# Mutating a nanobody against an ArnR1-like winged helix-turn-helix protein

Target, an ArnR1-like winged helix-turn-helix domain-containing protein: MSKDEDSFENESHDDLKYLLGEIGIDILLAIDSGAKNFKTIQIFTGCSISCIKGRIPVLLELDLIYKNNNDYFLTEKGIDFKKEMKNETK

Starting nanobody: QVQLQESGGGLVQAGGSLRLSCVASGRSISDYTVVWFRQAPGKERKFVAAIRDGRTLYAESVKGRFTISRDNAKNTVHLQMNSLKPEDTAVYYCHSFYPYGPDDYWGKGTQVTVSS

Predicted starting complex, target first:
Amino acid sequence: MSKDEDSFENESHDDLKYLLGEIGIDILLAIDSGAKNFKTIQIFTGCSISCIKGRIPVLLELDLIYKNNNDYFLTEKGIDFKKEMKNETK
Amino acid sequence: QVQLQESGGGLVQAGGSLRLSCVASGRSISDYTVVWFRQAPGKERKFVAAIRDGRTLYAESVKGRFTISRDNAKNTVHLQMNSLKPEDTAVYYCHSFYPYGPDDYWGKGTQVTVSS
Repeated sequence: MSKDEDSFENESHDDLKYLLGEIGIDILLAIDSGAKNFKTIQIFTGCSISCIKGRIPVLLELDLIYKNNNDYFLTEKGIDFKKEMKNETK
Repeated sequence: QVQLQESGGGLVQAGGSLRLSCVASGRSISDYTVVWFRQAPGKERKFVAAIRDGRTLYAESVKGRFTISRDNAKNTVHLQMNSLKPEDTAVYYCHSFYPYGPDDYWGKGTQVTVSS
């Protein structure tokens, strides 16, 4: 696995945002805010468990979140991606 | 209501190729994100590739070997799998979800077995 900080290129972040959509972004932001599992993610986002189960594997494989003892956390890439989304509103 | 059906799986020797299809019925999924996942026995489901419109994304383990594509006229998404390896052995599922809402659909899966 590459350790490069820019292993995701700029186009990759735009593609990620587009592919994930609003619901995928909401799940990422819920995890950032302290939601750690499917139940708490559902409470934070209002998404069905089925919806969350479909998006979590995408977030994991793209290295935006990681799993530790059945809880989810943002990776450094996930934190960087989140910061870029916040900057886009300006 | 959408129903997804995968096809094209089977047994193939390492180095070989397979083309999976995911056909949607009930309504158009042209506005949906479609994802291929795979799951080996006793393991968690893993992301393989995704497509929305013309934008694609691949898991690192399949880049350069797999190509995802969409034929909206047939309401179908394909996964072309080349240079197959035994570690690609899994049940492959297609998953379709609406990026801005809770709608999501799963296929039943198709088995891919790569022998050495």

The site combined helical target residues, including D15, Y18, L19, E22, I23, S50, C51, G54, R55 and the P57 to L62 region, with loop residues such as G46 and C47. The nanobody met it with all three binding loops (CDRs) and framework residues F37, F47 and W106.

Every structure and outcome here was computed, not measured. Numbering is sequential along each chain, with no antibody scheme, and residues belong to the binder unless marked as the target's. Each mutant was built on the working design, the best so far, which began as the starting nanobody.

## T33V and D103E

T33 in CDR1 touched target L19 and hydrogen-bonded to its backbone, while D103 in CDR3 had no steady partner. Predicted affinity roughly matched the working design's, so neither mutation was kept. V33 still rested on target L19 without the bond, and E103 grazed target R55. The threonine hydroxyl appeared dispensable.

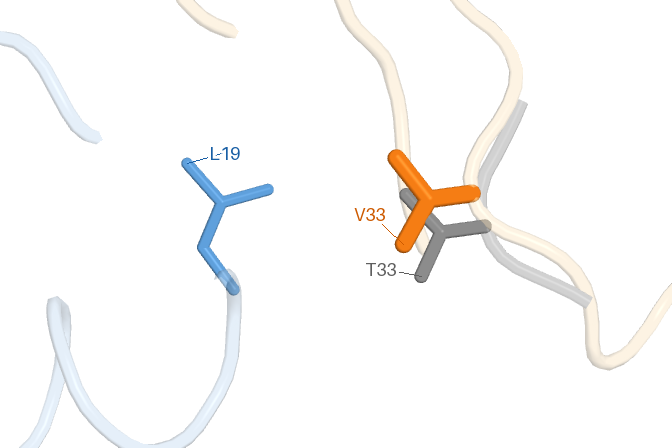
T33V beside target L19, with the old side chain gray, the new one orange and target residues blue. Dashes in these pictures mark polar contacts in a single prediction; the text counts only contacts that most of the models share.

## R52G, T56S, F97G and Y98D

In CDR2, R52 lay against target Y18 and bonded to its backbone, and T56 brushed target L19. In CDR3, F97 leaned on target R55, which Y98 only grazed. In the prediction this looked like an upgrade, and it became the working design.

Both glycines made only faint contact and S56 had no steady partner, but the backbones of D98 and G101 now hydrogen-bonded to target R55. Shedding bulk may have let CDR3 settle around that arginine, though no mutation was isolated.

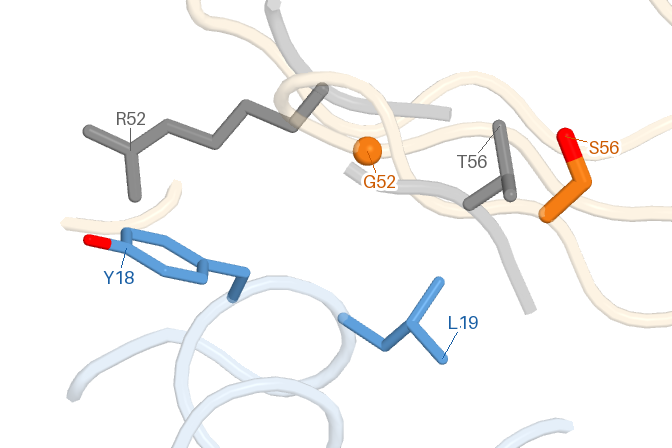
R52G and T56S near target Y18 and L19.

## T33N, L57V, Y100W and D103N

T33 bonded to the backbone of target L19, and L57 in CDR2 touched target L19, E61 and L62. Y100 in CDR3 lay on target E22, and the D103 backbone bonded to target R55. These mutations made the modelled binder far less sticky and were dropped. No reliable complex emerged, leaving the cause open.

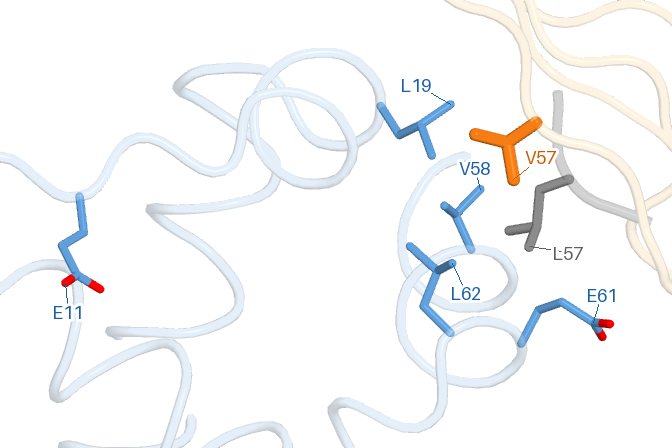
L57V among target L19, V58, E61 and L62.

## L57F, Y100M, P102V and D104S

L57 occupied the patch between target L19 and L62. In CDR3, Y100 touched target E22, P102 touched target C47, and D104 hydrogen-bonded to target S50 and the target C51 backbone. The mutant was a large predicted regression and was discarded. Its placement was uncertain; crowding by F57 and loss of the D104 carboxylate were both plausible causes.

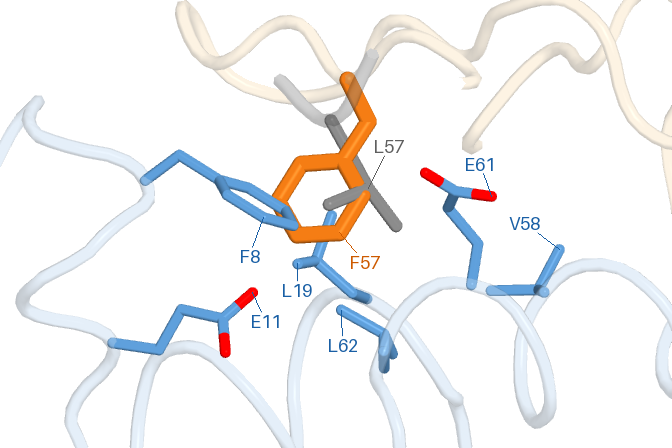
L57F with target F8, L19, V58 and L62.

## G97V and P99Y

G97 barely reached target R55, while P99 shared a backbone hydrogen bond with target E22. The pair was likely a major setback and was not kept. The model found no convincing binding mode. Glycine and proline both strongly influence backbone shape, so replacing them may have distorted CDR3.

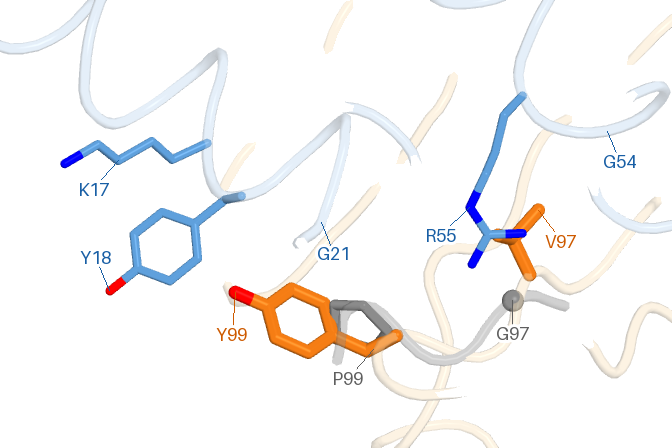
P99Y and G97V near target Y18, G21, G54 and R55.

## G101E and P102E

The G101 backbone bonded to target R55, and P102 sat against target C47. Predicted affinity fell sharply, and the working design stood. With no trustworthy pose, one could only suspect that adjacent carboxylates suited the nonpolar surface of target I23 and C47 poorly.

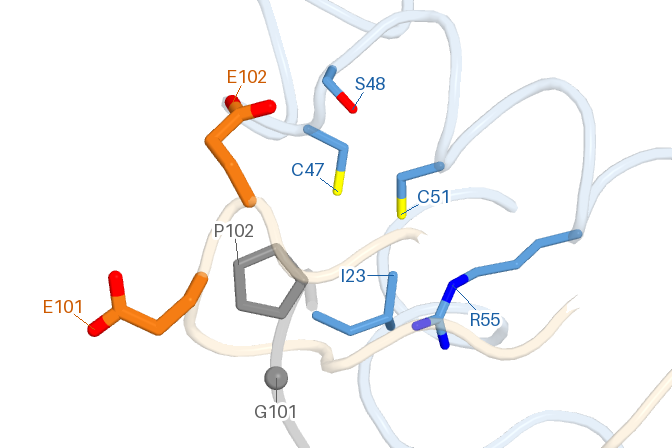
P102E and G101E, overlaid on the earlier pose, near target I23, C47, C51 and R55.

## G52F, R55N, L57I and P102A

G52 skimmed target Y18 and L19, and the binder's own R55, in CDR2, formed a salt bridge with target D15. L57 touched target L19, E61 and L62, and P102 touched target C47. The computed result was a severe downgrade, and the mutant was dropped. No dependable complex showed why, although neutral asparagine could not have preserved the salt bridge.

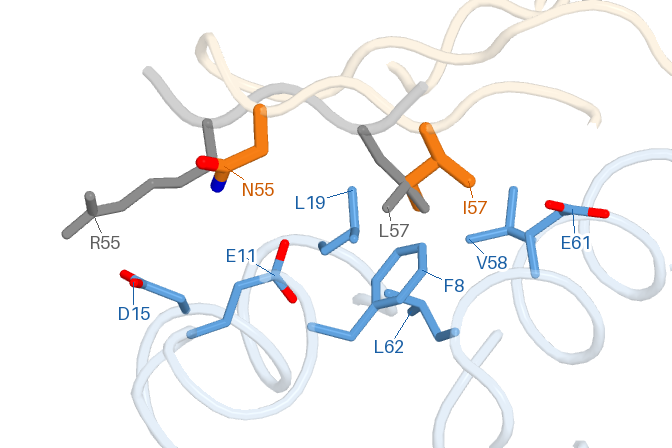
L57I and R55N near target D15, L19, V58 and L62.

## T33V and G52S

T33 bonded to the backbone of target L19, and G52 lay loosely beside target Y18 and L19. Together these mutations made the binder stickier in the model, and both were carried forward.

S52 hydrogen-bonded to the target Y18 backbone and touched target L19, while V33 made only light contact. Binder R55 also reached target Y18. The small hydroxyl plausibly restored arginine's bond without its bulk, but valine may have contributed too.

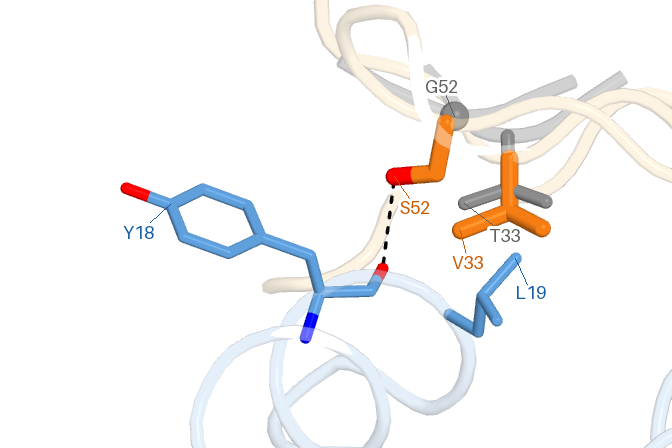
G52S and T33V beside target Y18 and L19.

## S52K, G97F, D98S and P99G

S52 bonded to the target Y18 backbone. G97 grazed target R55, the D98 backbone bonded to it, and P99 paired with the backbone of target E22 and I23. This was a steep predicted regression and was rejected.

K52 and F97 made contact with target Y18 and R55 respectively, but hydrogen bonds disappeared from positions 52, 98, 103 and 106. G99 held only target E22. The added bulk apparently could not replace that network.

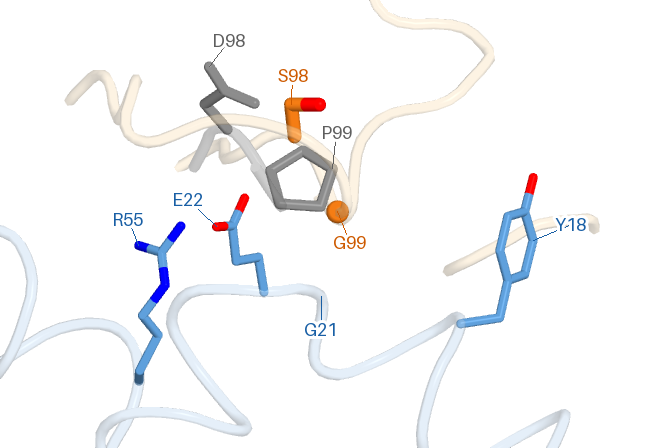
P99G and D98S near target Y18, E22 and R55.

## S52V, Y58D, D98E and P99L

S52 and P99 bonded to the target backbone across Y18, E22 and I23. Y58 in CDR2 brushed target E61, and the D98 backbone held target R55. The set was likely a large setback and was left behind.

V52 and L99 both touched target Y18, and E98 kept its bond. However, the bonds to target Y18 and I23 vanished, as did that from D103 to target R55. Those losses, or placing D58 near acidic target E61, may have been responsible.

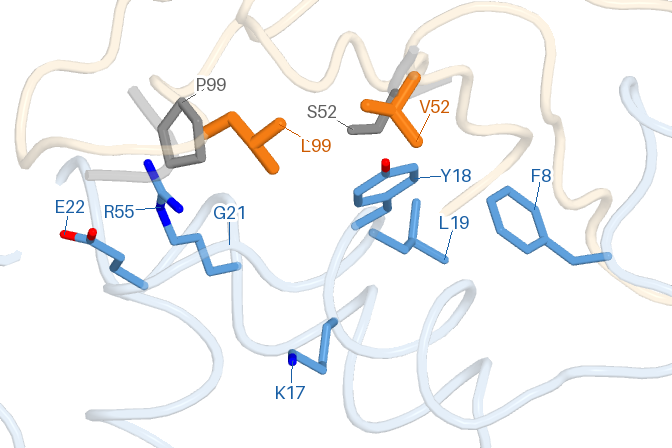
P99L and S52V near target Y18, L19 and E22.

## R55M and G101F

Binder R55 lay across target D15 and Y18, pairing its charge with the aspartate, while G101 now only skimmed target I23 and R55. Predicted affinity decreased, so neither mutation stayed. M55 touched target D15 but could not form a salt bridge, a plausible cost. F101 added no firm contact, and D104 lost target S50.

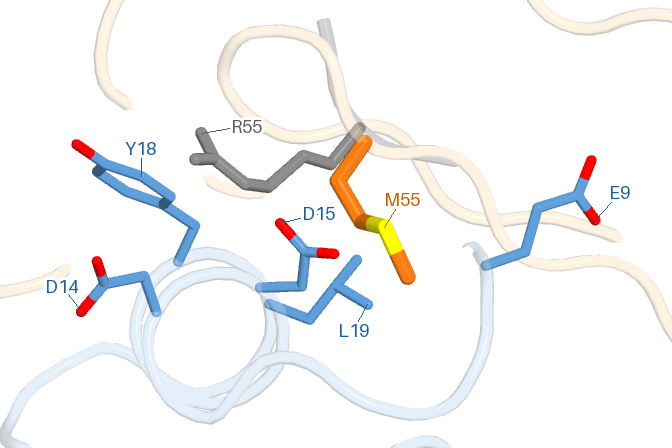
R55M near target D15, Y18 and L19.

## H95R, P99G, Y100Q and G101N

H95 in CDR3 rested on target G54. P99 and Y100 engaged target E22, and G101 grazed target I23 and R55. In the prediction this looked like a major downgrade, and it was discarded. The binder had no well-defined position. Repulsion between R95 and target R55, or a looser loop, remained guesses.

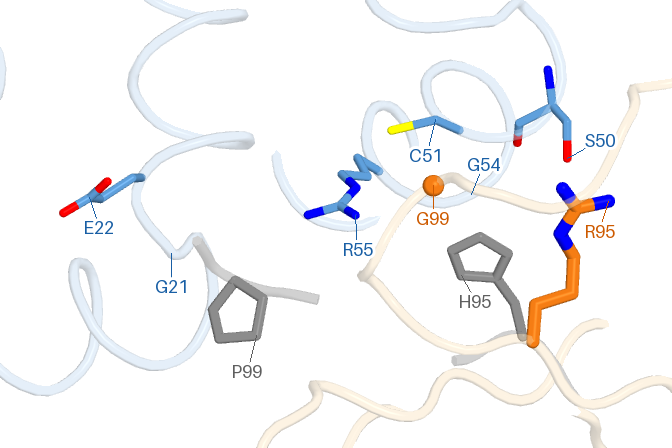
P99G and H95R, overlaid on the earlier pose, near target E22, G54 and R55.

## Y32D and D103E

Y32 in CDR1 had no steady target contact, and the D103 backbone bonded to target R55. The mutant was predicted to be stickier and became the working design. D32 remained unengaged and E103 kept the same bond, so the contacts did not explain the gain.

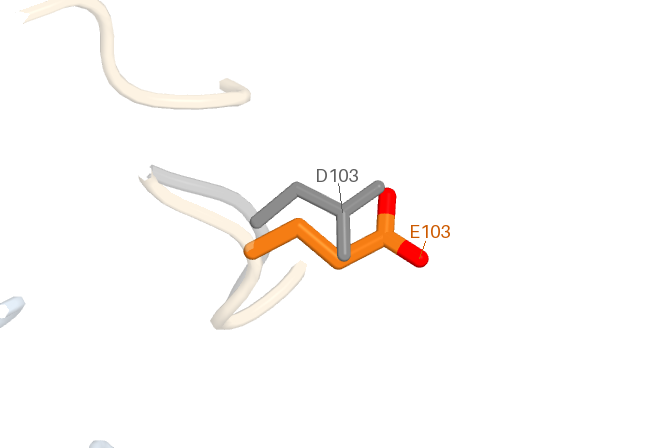
D103E, with no target residue close enough to be drawn.

## A59G and P102G

A59 in CDR2 grazed target E61, and P102 rested on target C47. The prediction was a large regression, and both mutations were dropped. G102 only brushed target S48 and C51. G101 and E103 lost their backbone bonds to target R55, although G97 gained one. Proline may have been bracing its neighbours, though A59G was not tested separately.

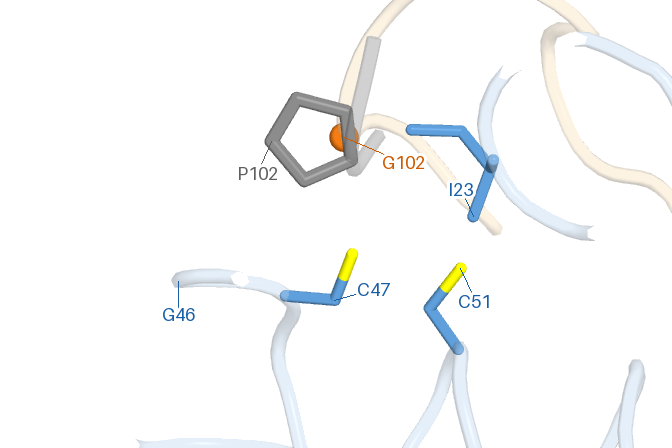
P102G near target I23, G46, C47 and C51.

## R55K and D104A

Binder R55 spanned target D14, D15, Y18 and L19, while D104 hydrogen-bonded to target S50 and C51. This pair was likely a serious setback and was not retained.

K55 preserved the salt bridge to target D15 but covered less surface. A104 touched target C51 without either hydrogen bond, and G101 and E103 lost their bonds to target R55. Keeping the positive charge was not enough here, perhaps because the carboxylate anchored CDR3.

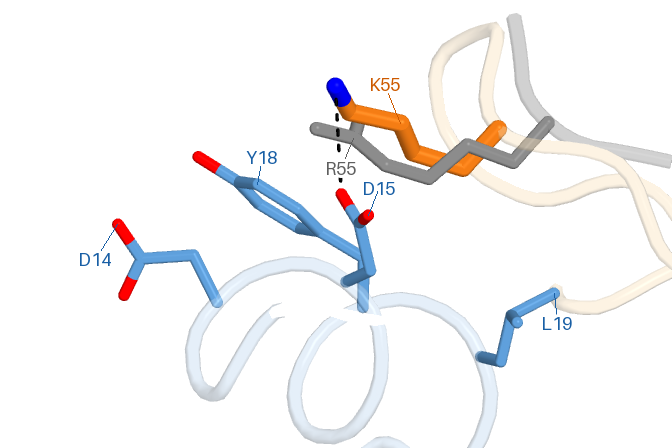
R55K near target D14, D15, Y18 and L19.

## A50P, S52D, L57F and D98S

A50 in CDR2, S52 and L57 surrounded target L19, with S52 also bonding to the target Y18 backbone. The D98 backbone held target R55. Predicted affinity dropped steeply, and the working design stayed. No credible pose emerged, but proline could have disturbed the strand entering CDR2, and phenylalanine could have crowded the site.

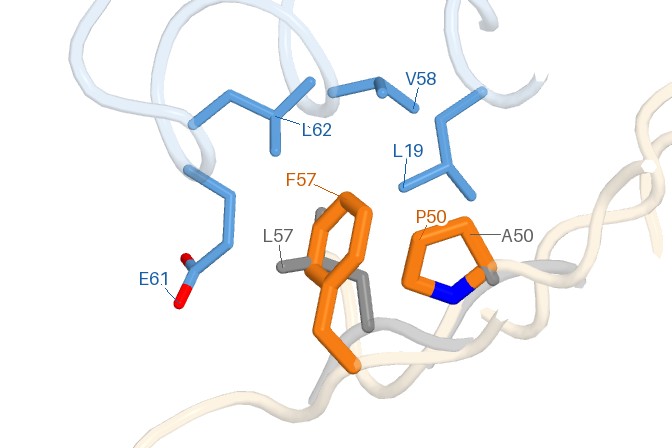
L57F and A50P, overlaid on the earlier pose, near target L19, V58, E61 and L62.

## S28T, S52G, Y58H and G101I

S28 in CDR1 had no steady partner, and Y58 brushed target E61. S52 bonded to the target Y18 backbone, and the G101 backbone bonded to target R55. The computed result looked like an upgrade, and all four were carried forward.

Both bonds disappeared, so neither was essential. T28 stayed unengaged, H58 still brushed target E61, and I101 skimmed target I23 and R55. P102 gained contact with target G46, hinting at a better-seated loop, but the contacts explained little.

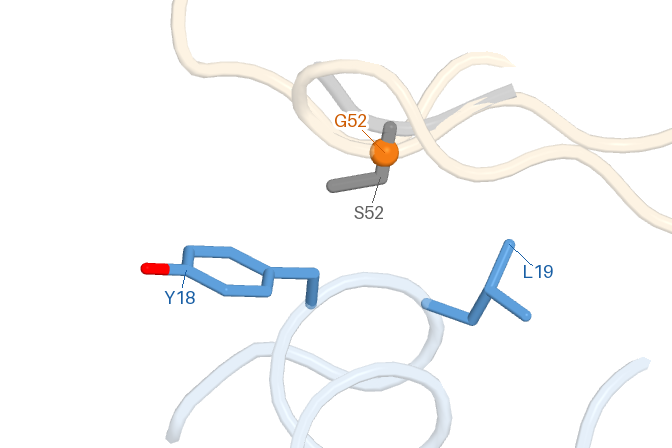
S52G beside target Y18 and L19.

## L57V and P99R

L57 touched target L19, E61 and L62, and P99 paired with the backbone of target E22 and I23. The modelled binder was about as sticky as before, so the working design was unchanged.

V57 kept both leucines but lost target E61. R99 preserved the backbone pairing and added bonds to the backbone of target K17 and Y18. The effects may have cancelled, but proline was evidently replaceable here.

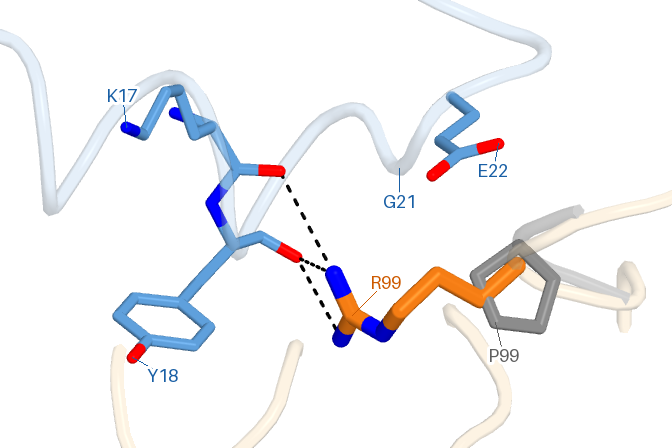
P99R near target K17, Y18, G21 and E22.

## H95Y and G97E

H95 rested on target G54, and G97 barely reached target R55. The mutant was a large predicted regression and was rejected.

Y95 bonded to the target C51 backbone and E97 formed a salt bridge with target R55. Yet P99 lost its bond to target I23, and P102 lost target G46 and C47. The larger side chains probably gained their contacts by displacing the rest of the loop.

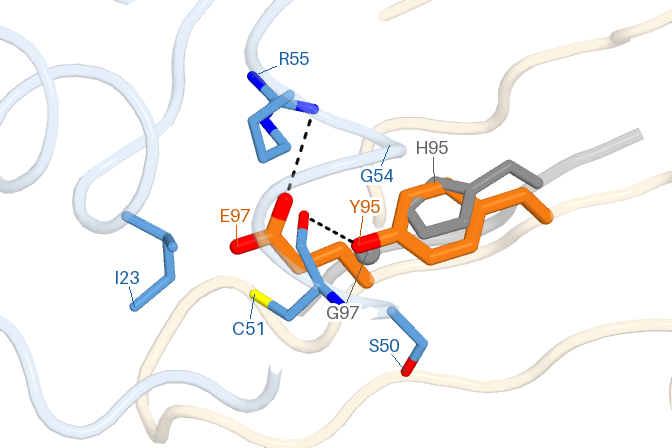
H95Y and G97E near target C51, G54 and R55.

## What the target wants from a binder

The best design carried S28T, Y32D, T33V, R52G, T56S, Y58H, F97G, Y98D, G101I and D103E. It was predicted to bind far better than the start, with a confidently modelled interface.

Its sequence: QVQLQESGGGLVQAGGSLRLSCVASGRTISDDVVVWFRQAPGKERKFVAAIGDGRSLHAESVKGRFTISRDNAKNTVHLQMNSLKPEDTAVYYCHSGDPYIPEDYWGKGTQVTVSS

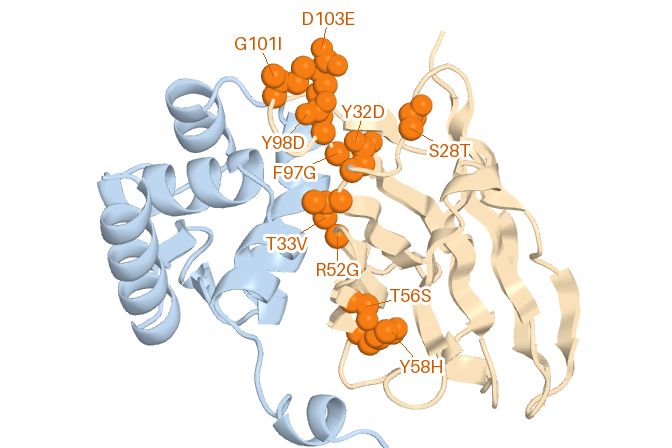
The final complex, with the target pale blue, the binder pale orange and side chains that differ from the start as orange spheres.

Around target Y18 and L19, the predictions favored modest side chains: valine at 33, glycine or serine at 52, and leucine at 57, where valine was tolerated alongside P99R. They also favored binder R55, which both paired with target D15 and covered the neighbouring helix surface. Framework F37, F47 and W106, never mutated, supplied aromatic contacts from target G54 to E61.

In CDR3 they favored keeping the backbone in place. Positions 98 and 103, both acidic, bonded to target R55 through their backbones, and position 99 paired with target E22 and I23. H95 and a tiny G97 accompanied that fit, with Y100 on target E22, P102 on target G46 and C47, and the D104 carboxylate holding target S50 and C51.

The predictions argued against enlarging 95 or 97, putting phenylalanine at 57, or replacing binder R55, P102 or D104. Because mutations always came in groups, these are warnings rather than verdicts on single residues. New side-chain contacts were generally a poor trade when they cost CDR3 its fit.